Student: A threonine follows a charged aspartate-arginine-aspartate stretch in a loop of our target, a cyanophage baseplate Pam3 plug gp18 domain-containing protein from Methylobacteriaceae. How does the nanobody meet this site?

The target sequence: MSGTPQEIPMQPGNRTFGVTLAGKPYLMRQLWNDVADPPFYAIDITPANGDTFADGSTLLAGLPLLTGVDLFGQFGYLGIGGKLVVTSDRDTGEDPTQDGLGVTSRLYFIPD

The starting nanobody: QLQLVESGGGLVQAGGSMRLSCAASRNVDDRNMGWHRQAPGKQRELVAKIVFVIPNYADSVKGRFTISRDNTKNTVYLQMNSLKVEDTAVYYCAAIVAETRQRYWGQGTQVTVSS

The two are predicted to dock like this:
């Protein structure tokens, strides 16, 4: 069974911040891509402190924030140890808008 | 294609409890699942939803209702406690396929709360 979901506090804009996932520290960078149609948020994730993912790599880049899916679903080989999920407070299930990230859309890590 | 079948509705006295079930015809692990309700003369409103294991509730039901899922049975549940007459409605199960945003509805189950 999955562990207790951990909300990752988000806010609008371009940011870099630390987060602990399944006991291991990472740096997460969020970026608003306004050249895409439609525009969207994406994130980069890197293990902190010179550490690596389980496969020895150091960067998961350009992961789009899409609502209702496991964003790590194709990346189990990295060994992060859980799911990354965006939810929307609205019943339509829209992806995060520019001003809605951390407001109407929320990010969760669900440990394995 | 995806079929949702609700069960568990009926008549209950105010203050009572009831559990609704929604069985899906196939695996729905990664789908938004939820419950909406529609009282006579009112618009259908979201009651609760769950994405993976993360619930979200309408303010009117927080603390009284609990949504959960059992993916081994492809089923989502709504436990309704401390029922009030204003909870009387037809309750509909819904699922959204995240990739397509396509929404599927069940046929509904009547919940009637008598004073």
């Amino acid at each position: 069974m999955s562990g207790t979901p951990q909300e990752i506090p988000m806010q609008p804009g371009n940011r870099t911040f630390g987060v602990t996932l399944a006991g291991k520290p990472y740096l997460m960078r969020q970026l608003w891509n306004d050249v895409a149609d439609p525009p969207f948020y994406a994130i980069d994730i890197t293990p902190a402190n010179g550490d690596t993912f389980a496969d020895g790599s150091t960067l998961l880049a350009g992961l789009p924030l899409l609502t209702g899916v496991d964003l790590f679903g194709q990346f189990g080989y990295l060994g992060i140890g859980g799911k990354l999920v965006v939810t929307s407070d609205r019943d339509t299930g829209e992806d995060p808008t520019q001003d809605g990230l951390g407001v109407t859309s929320r990010l969760y890590f669900i440990p394995d | 294609q995806l079929q949702l079948v609700e069960s568990g509705g009926g008549l209950v006295q105010a203050g009572g409890s009831m559990r609704l079930s929604c069985a899906a015809s196939r695996n729905v692990d990664d789908r938004n699942m939820g419950w909406h309700r529609q009282a006579p003369g009112k618009q259908r409103e979201l009651v609760a939803k769950i994405v993976f294991v993360i619930p979200n509730y309408a303010d009117s039901v927080k603390g009284r209702f609990t949504i959960s899922r059992d993916n081994t049975k492809n089923t989502v549940y709504l436990q309704m406690n401390s029922l009030k007459v204003e909870d009387t409605a037809v309750y509909y199960c819904a699922a959204i396929v995240a990739e397509t945003r396509q929404r599927y509805w069940g046929q509904g189950t009547q919940v009637t709360v008598s004073s």

Tutor: That threonine is T92, numbering each chain sequentially. The nanobody's CDR3 reaches the backbone on either side of it, while CDR2 covers a largely nonpolar patch that includes target P5, V85 and I110. Every structure and effect on binding here is a prediction model's judgment, not a measurement.

Student: What does N56→I do?

Tutor: It is predicted to be beneficial, so this mutant becomes the parent, the design we build on. In CDR2, asparagine only grazes target D89, whereas isoleucine rests against target T87, probably finding a nonpolar partner in its methyl group.

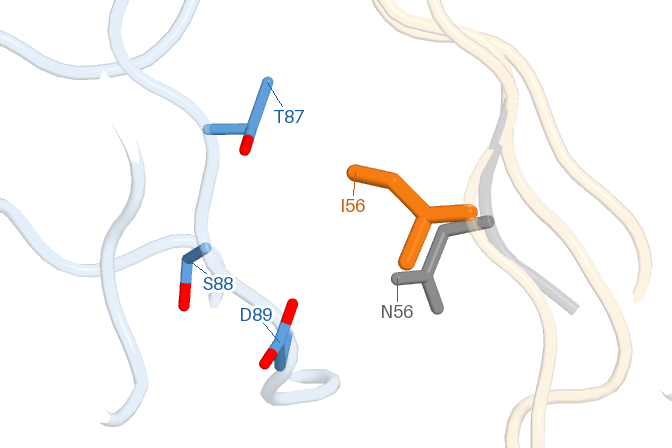
N56→I beside target T87, S88 and D89, with the old side chain gray, the new one orange and target residues blue. In every panel, a dashed line is a polar contact in that particular model; only those that persist from model to model count as bonds in the text.

Student: What about N32→E/I96→F/A98→G?

Tutor: The trio outperforms the parent in silico and is kept. In CDR1, N32 hardly reaches the target, but E32 hydrogen-bonds to target T67 and the G93 backbone and lies against T92. In CDR3, F96 covers target T67, G68 and G93, where isoleucine has no lasting contact, and position 98 stays marginal. Longer side chains plausibly bridge a gap, though no single mutation can take the credit.

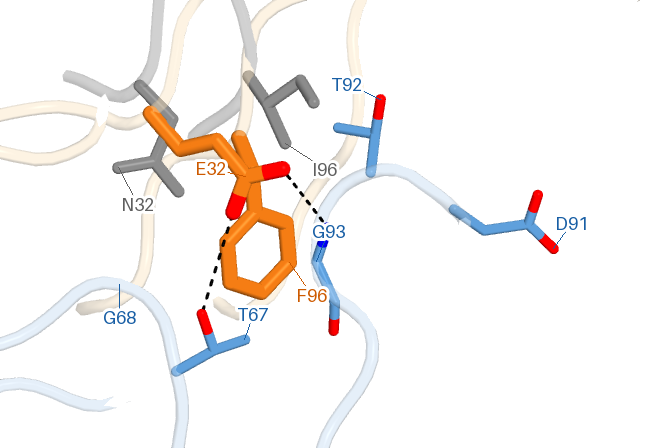
N32→E and I96→F with target T67, G68, T92 and G93.

Student: And V53→T/R103→L?

Tutor: This pair is also predicted to be beneficial and carries forward. Position 53 eases away from target P5 and I110. Position 103 trades hydrogen bonds to the backbone of target T92 and G93 for nonpolar contact with T92, and framework H36 gains a hydrogen bond to that threonine. A snugger fit around it may outweigh the losses.

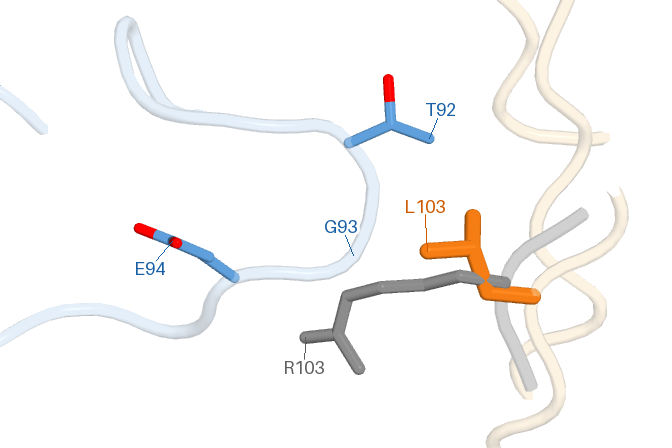
R103→L with target T92, G93 and E94.

Student: How does K49→D fare?

Tutor: It outperforms in silico, giving a new parent. Lysine in this CDR2 position hydrogen-bonds to the backbone of target S88 and R90. The shorter aspartate instead touches and hydrogen-bonds to target T92, whose hydroxyl is a plausible partner for a carboxylate.

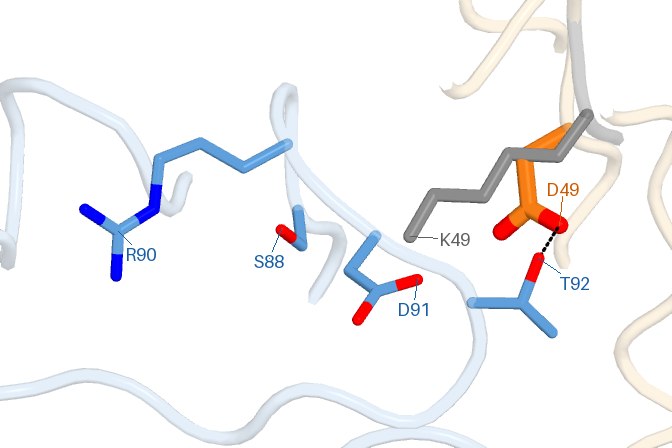
K49→D with target S88, R90 and T92.

Student: What happens with R31→F/D49→K/P55→L?

Tutor: The prediction is neutral, and the parent stays. K49 gives up aspartate's hydrogen bond to target T92 for bonds to T87 and the backbone of S88 and D91, perhaps an even exchange. Binder positions 31 and 55 have no stable contact before or after.

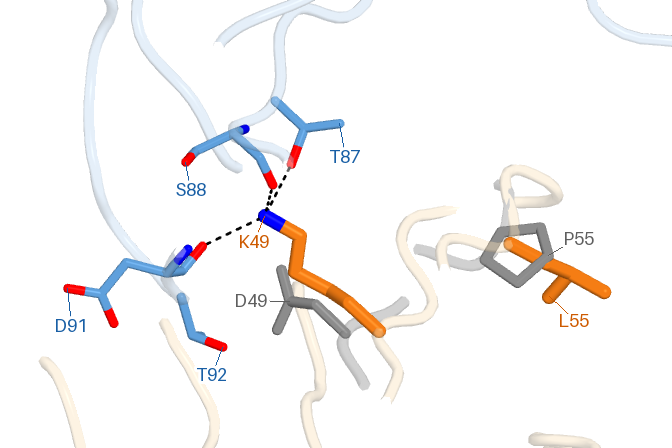
D49→K and P55→L with target T87, S88, D91 and T92.

Student: What does E32→L do?

Tutor: It is predicted to be strongly deleterious and is dropped. Leucine still lies against target T92, but cannot reproduce glutamate's hydrogen bonds to T67 and the backbone of G68 and G93. This single mutation suggests that the spot between the two target loops needs polar bonding as well as filling.

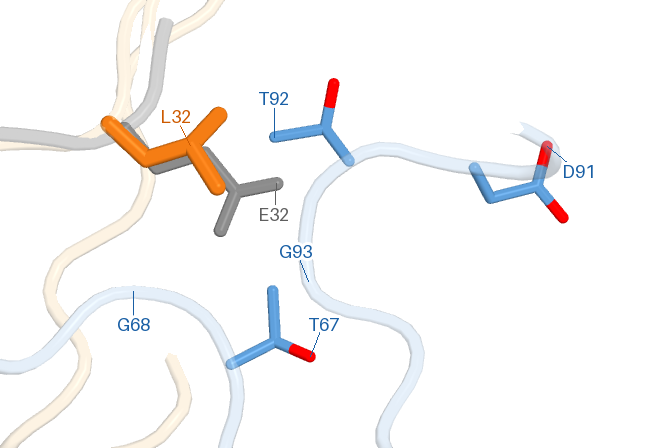
E32→L with target T67, G68, T92 and G93.

Student: And V51→S?

Tutor: That mutant underperforms badly in silico, so valine stays. V51 sits in CDR2 against target V85 and T87, while serine holds no steady contact. A small polar side chain probably leaves this strand uncovered, and binder E32, D49 and R101 each lose a contact too.

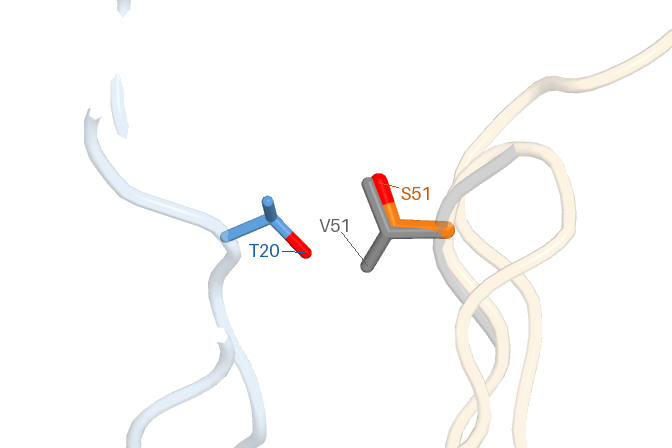
V51→S, with the old binder laid onto the new pose and target T20 drawn.

Student: How about E32→Q/V51→I/I56→Q?

Tutor: Together they are predicted to be highly deleterious, and none is kept. Q32 touches target T92 but lacks glutamate's hydrogen bonds. I51 retains target V85 while exchanging T87 for G68, and Q56 adds a hydrogen bond to target T87. Losing the carboxylate is my suspect, given the leucine result, but it is not isolated here.

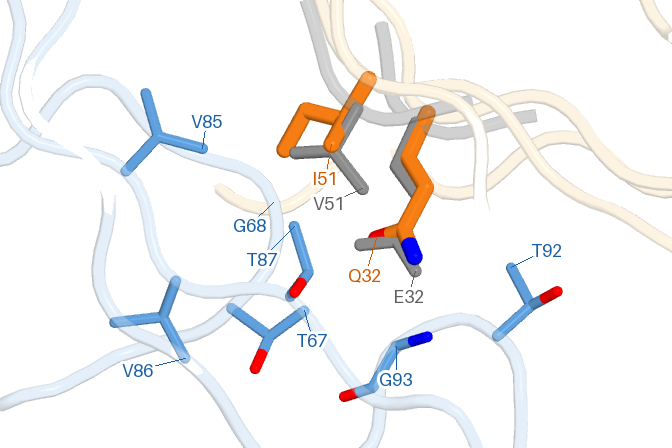
E32→Q and V51→I with target T67, G68, V85, T87 and T92.

Student: What comes of D49→K/V51→L/P55→L?

Tutor: This combination outperforms in silico and becomes the parent. L51 keeps valine's contacts with target V85 and T87 and also reaches G68. K49 again swaps the bond to target T92 for bonds to T87 and the S88 and D91 backbone, while L55 has no steady partner. The neutral mutant shares those two mutations, which points to fuller packing by L51, although that mutant also carries R31→F.

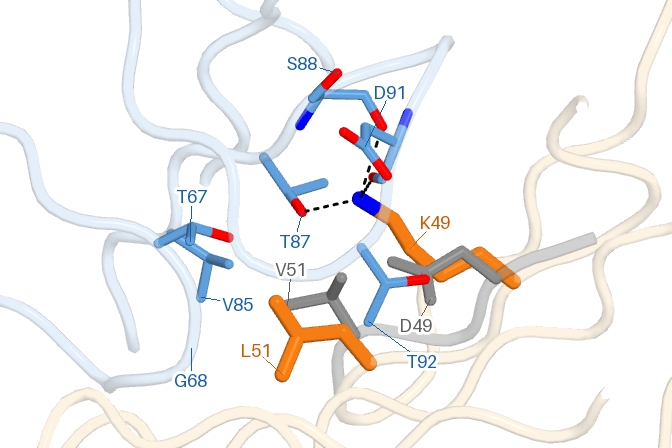
V51→L and D49→K with target G68, V85, T87, S88, D91 and T92.

Student: And E32→D/I56→N/G98→A?

Tutor: It comes out neutral in silico, leaving the parent in place. D32 holds on to target T92 and the G93 backbone but loses the bonds to T67, G68 and T87. N56 hydrogen-bonds to target D89, which isoleucine simply leans on, and A98 settles against target G68. Those gains may compensate, or keeping the negative charge may suffice.

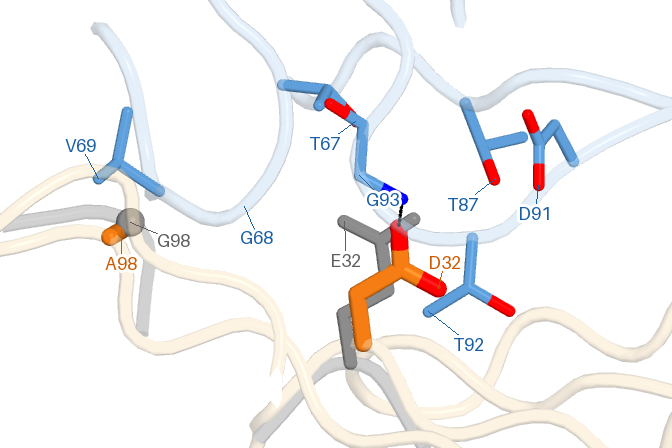
E32→D and G98→A with target T67, G68, T92 and G93.

Student: What about I56→P/F96→Y/G98→K?

Tutor: It underperforms by a wide margin in silico and is set aside. The pose shifts: position 56 moves from target D89 to Y108, the ring at 96 exchanges target G93 for G68, and K98 presses on target V69, which glycine only brushes. Binder E32 loses its bonds to target T67 and G68. Lysine's bulk or proline's rigidity could be displacing the binder.

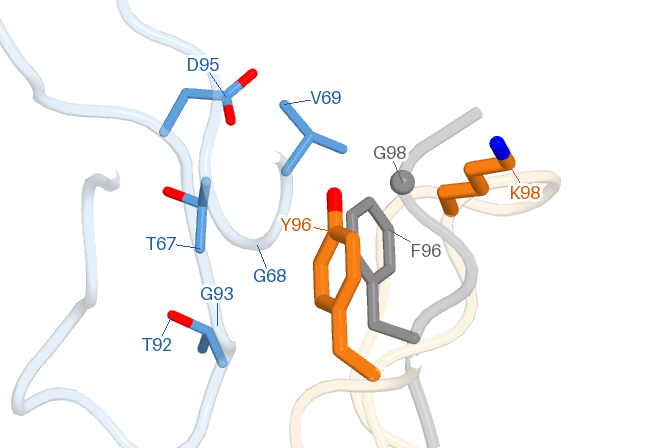
F96→Y and G98→K with target T67, G68, V69 and G93.

Student: How does L51→V/I54→Q/G98→L do?

Tutor: The predicted effect is severely deleterious, so the parent stands. No reliable pose emerges, so there are no new contacts to explain it. In the parent, I54 lies among target P5, V85, Y108 and I110, where a polar amide would probably fit poorly. Leucine might crowd position 98, whereas V51 is tolerated in earlier parents.

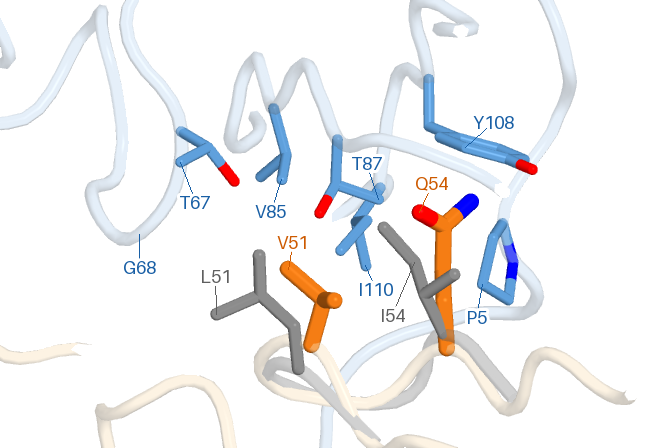
I54→Q and L51→V laid onto the parent's pose, with target P5, V85, T87, Y108 and I110.

Student: What of G34→A/F52→L/L103→R?

Tutor: This mutant greatly underperforms in silico and is discarded. F52 spans target V69, D70, K83, V85 and I110, but leucine reaches only target M1 and I110. R103 replaces leucine's packing with a salt bridge to target D91 and a bond to the T92 backbone, and position 34 still just skims T92. Losing the broad ring may be the cost, though binder E32 also lets go of target T67 and G68.

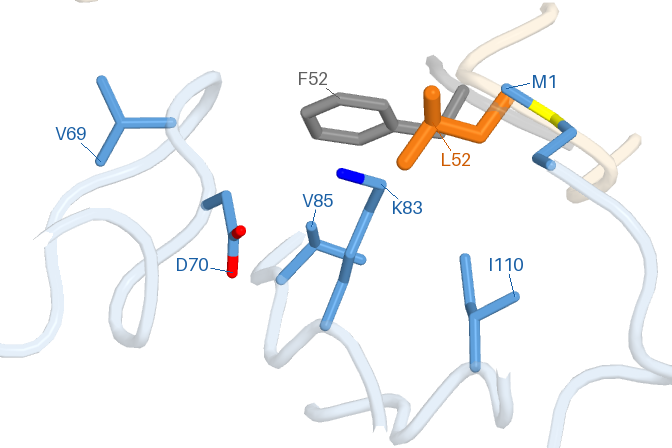
F52→L with target M1, V69, D70, K83, V85 and I110.

Student: And G34→Y?

Tutor: It is predicted to be strongly deleterious, so glycine remains. This CDR1 glycine lies at the edge of contact with target T92. Tyrosine meets target D91 instead, and binder E32 loses its bonds to target T67 and G68. The large ring seems to disturb the fit next door, costing more than its new contact earns.

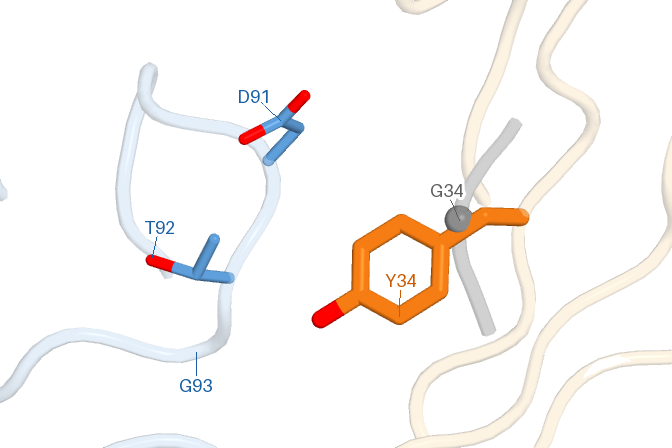
G34→Y with target D91, T92 and G93.

Student: What does F96→S/R101→Y do?

Tutor: The pair underperforms heavily in silico and is not kept. Serine loses phenylalanine's contacts with target T67 and G93. Y101 covers those residues, but gives up arginine's salt bridge to target D95, bond to the T67 backbone and contact with L66. Either loss could matter, and binder E32 again parts from target T67.

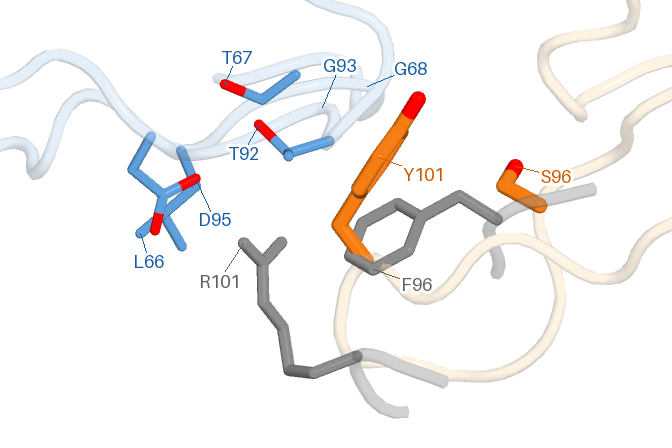
R101→Y and F96→S with target L66, T67, G93 and D95.

Student: How about E32→F/I54→Y/R101→L?

Tutor: These are predicted to be highly deleterious, and the parent is unchanged. The mutant cannot be placed with confidence, so only the old contacts offer clues. Phenylalanine cannot supply E32's hydrogen bonds, leucine cannot form R101's salt bridge, and tyrosine may be too large for I54's niche.

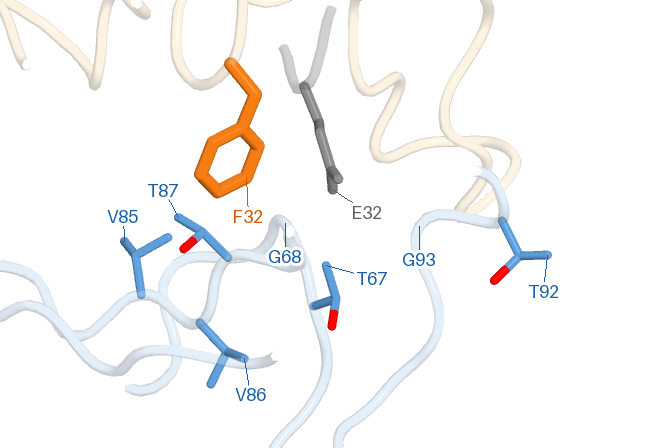
E32→F with target T67, G68, T87, T92 and G93.

Student: Which design is best overall?

Tutor: The parent produced by D49→K/V51→L/P55→L, which far outperforms the start in silico and has a confidently predicted interface. It carries N32→E/V51→L/V53→T/P55→L/N56→I/I96→F/A98→G/R103→L, with position 49 back to lysine.

Its sequence: QLQLVESGGGLVQAGGSMRLSCAASRNVDDREMGWHRQAPGKQRELVAKILFTILIYADSVKGRFTISRDNTKNTVYLQMNSLKVEDTAVYYCAAFVGETRQLYWGQGTQVTVSS

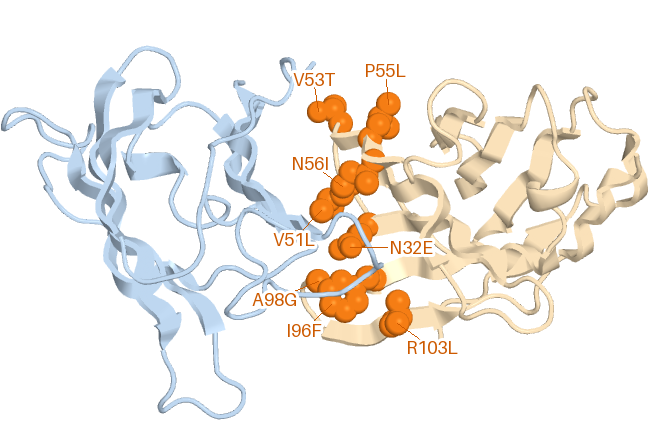
The whole final complex, with the target pale blue, the binder pale orange and side chains that differ from the start as orange spheres.

Student: So what does this target want from a binder?

Tutor: The predictions favor an acidic residue at binder position 32, where glutamate links target T67, G68, T87 and G93; aspartate is tolerated in one combination. They also favor nonpolar CDR2 side chains, L51, F52 and I54, over the target strands bearing V85 and I110. In CDR3, they prefer F96 against target T67 and G93, and R101 paired with target D95. Binder H36 and L103 help surround target T92, and position 49 can hydrogen-bond as either lysine or aspartate.

Single mutations give the clearest predicted warnings: avoid nonpolar leucine at 32, small polar serine at 51 and bulky tyrosine at 34. Keeping position 98 small and preserving F52, I54, F96 and R101 is also favored, though that advice rests on mutants with several changes at once.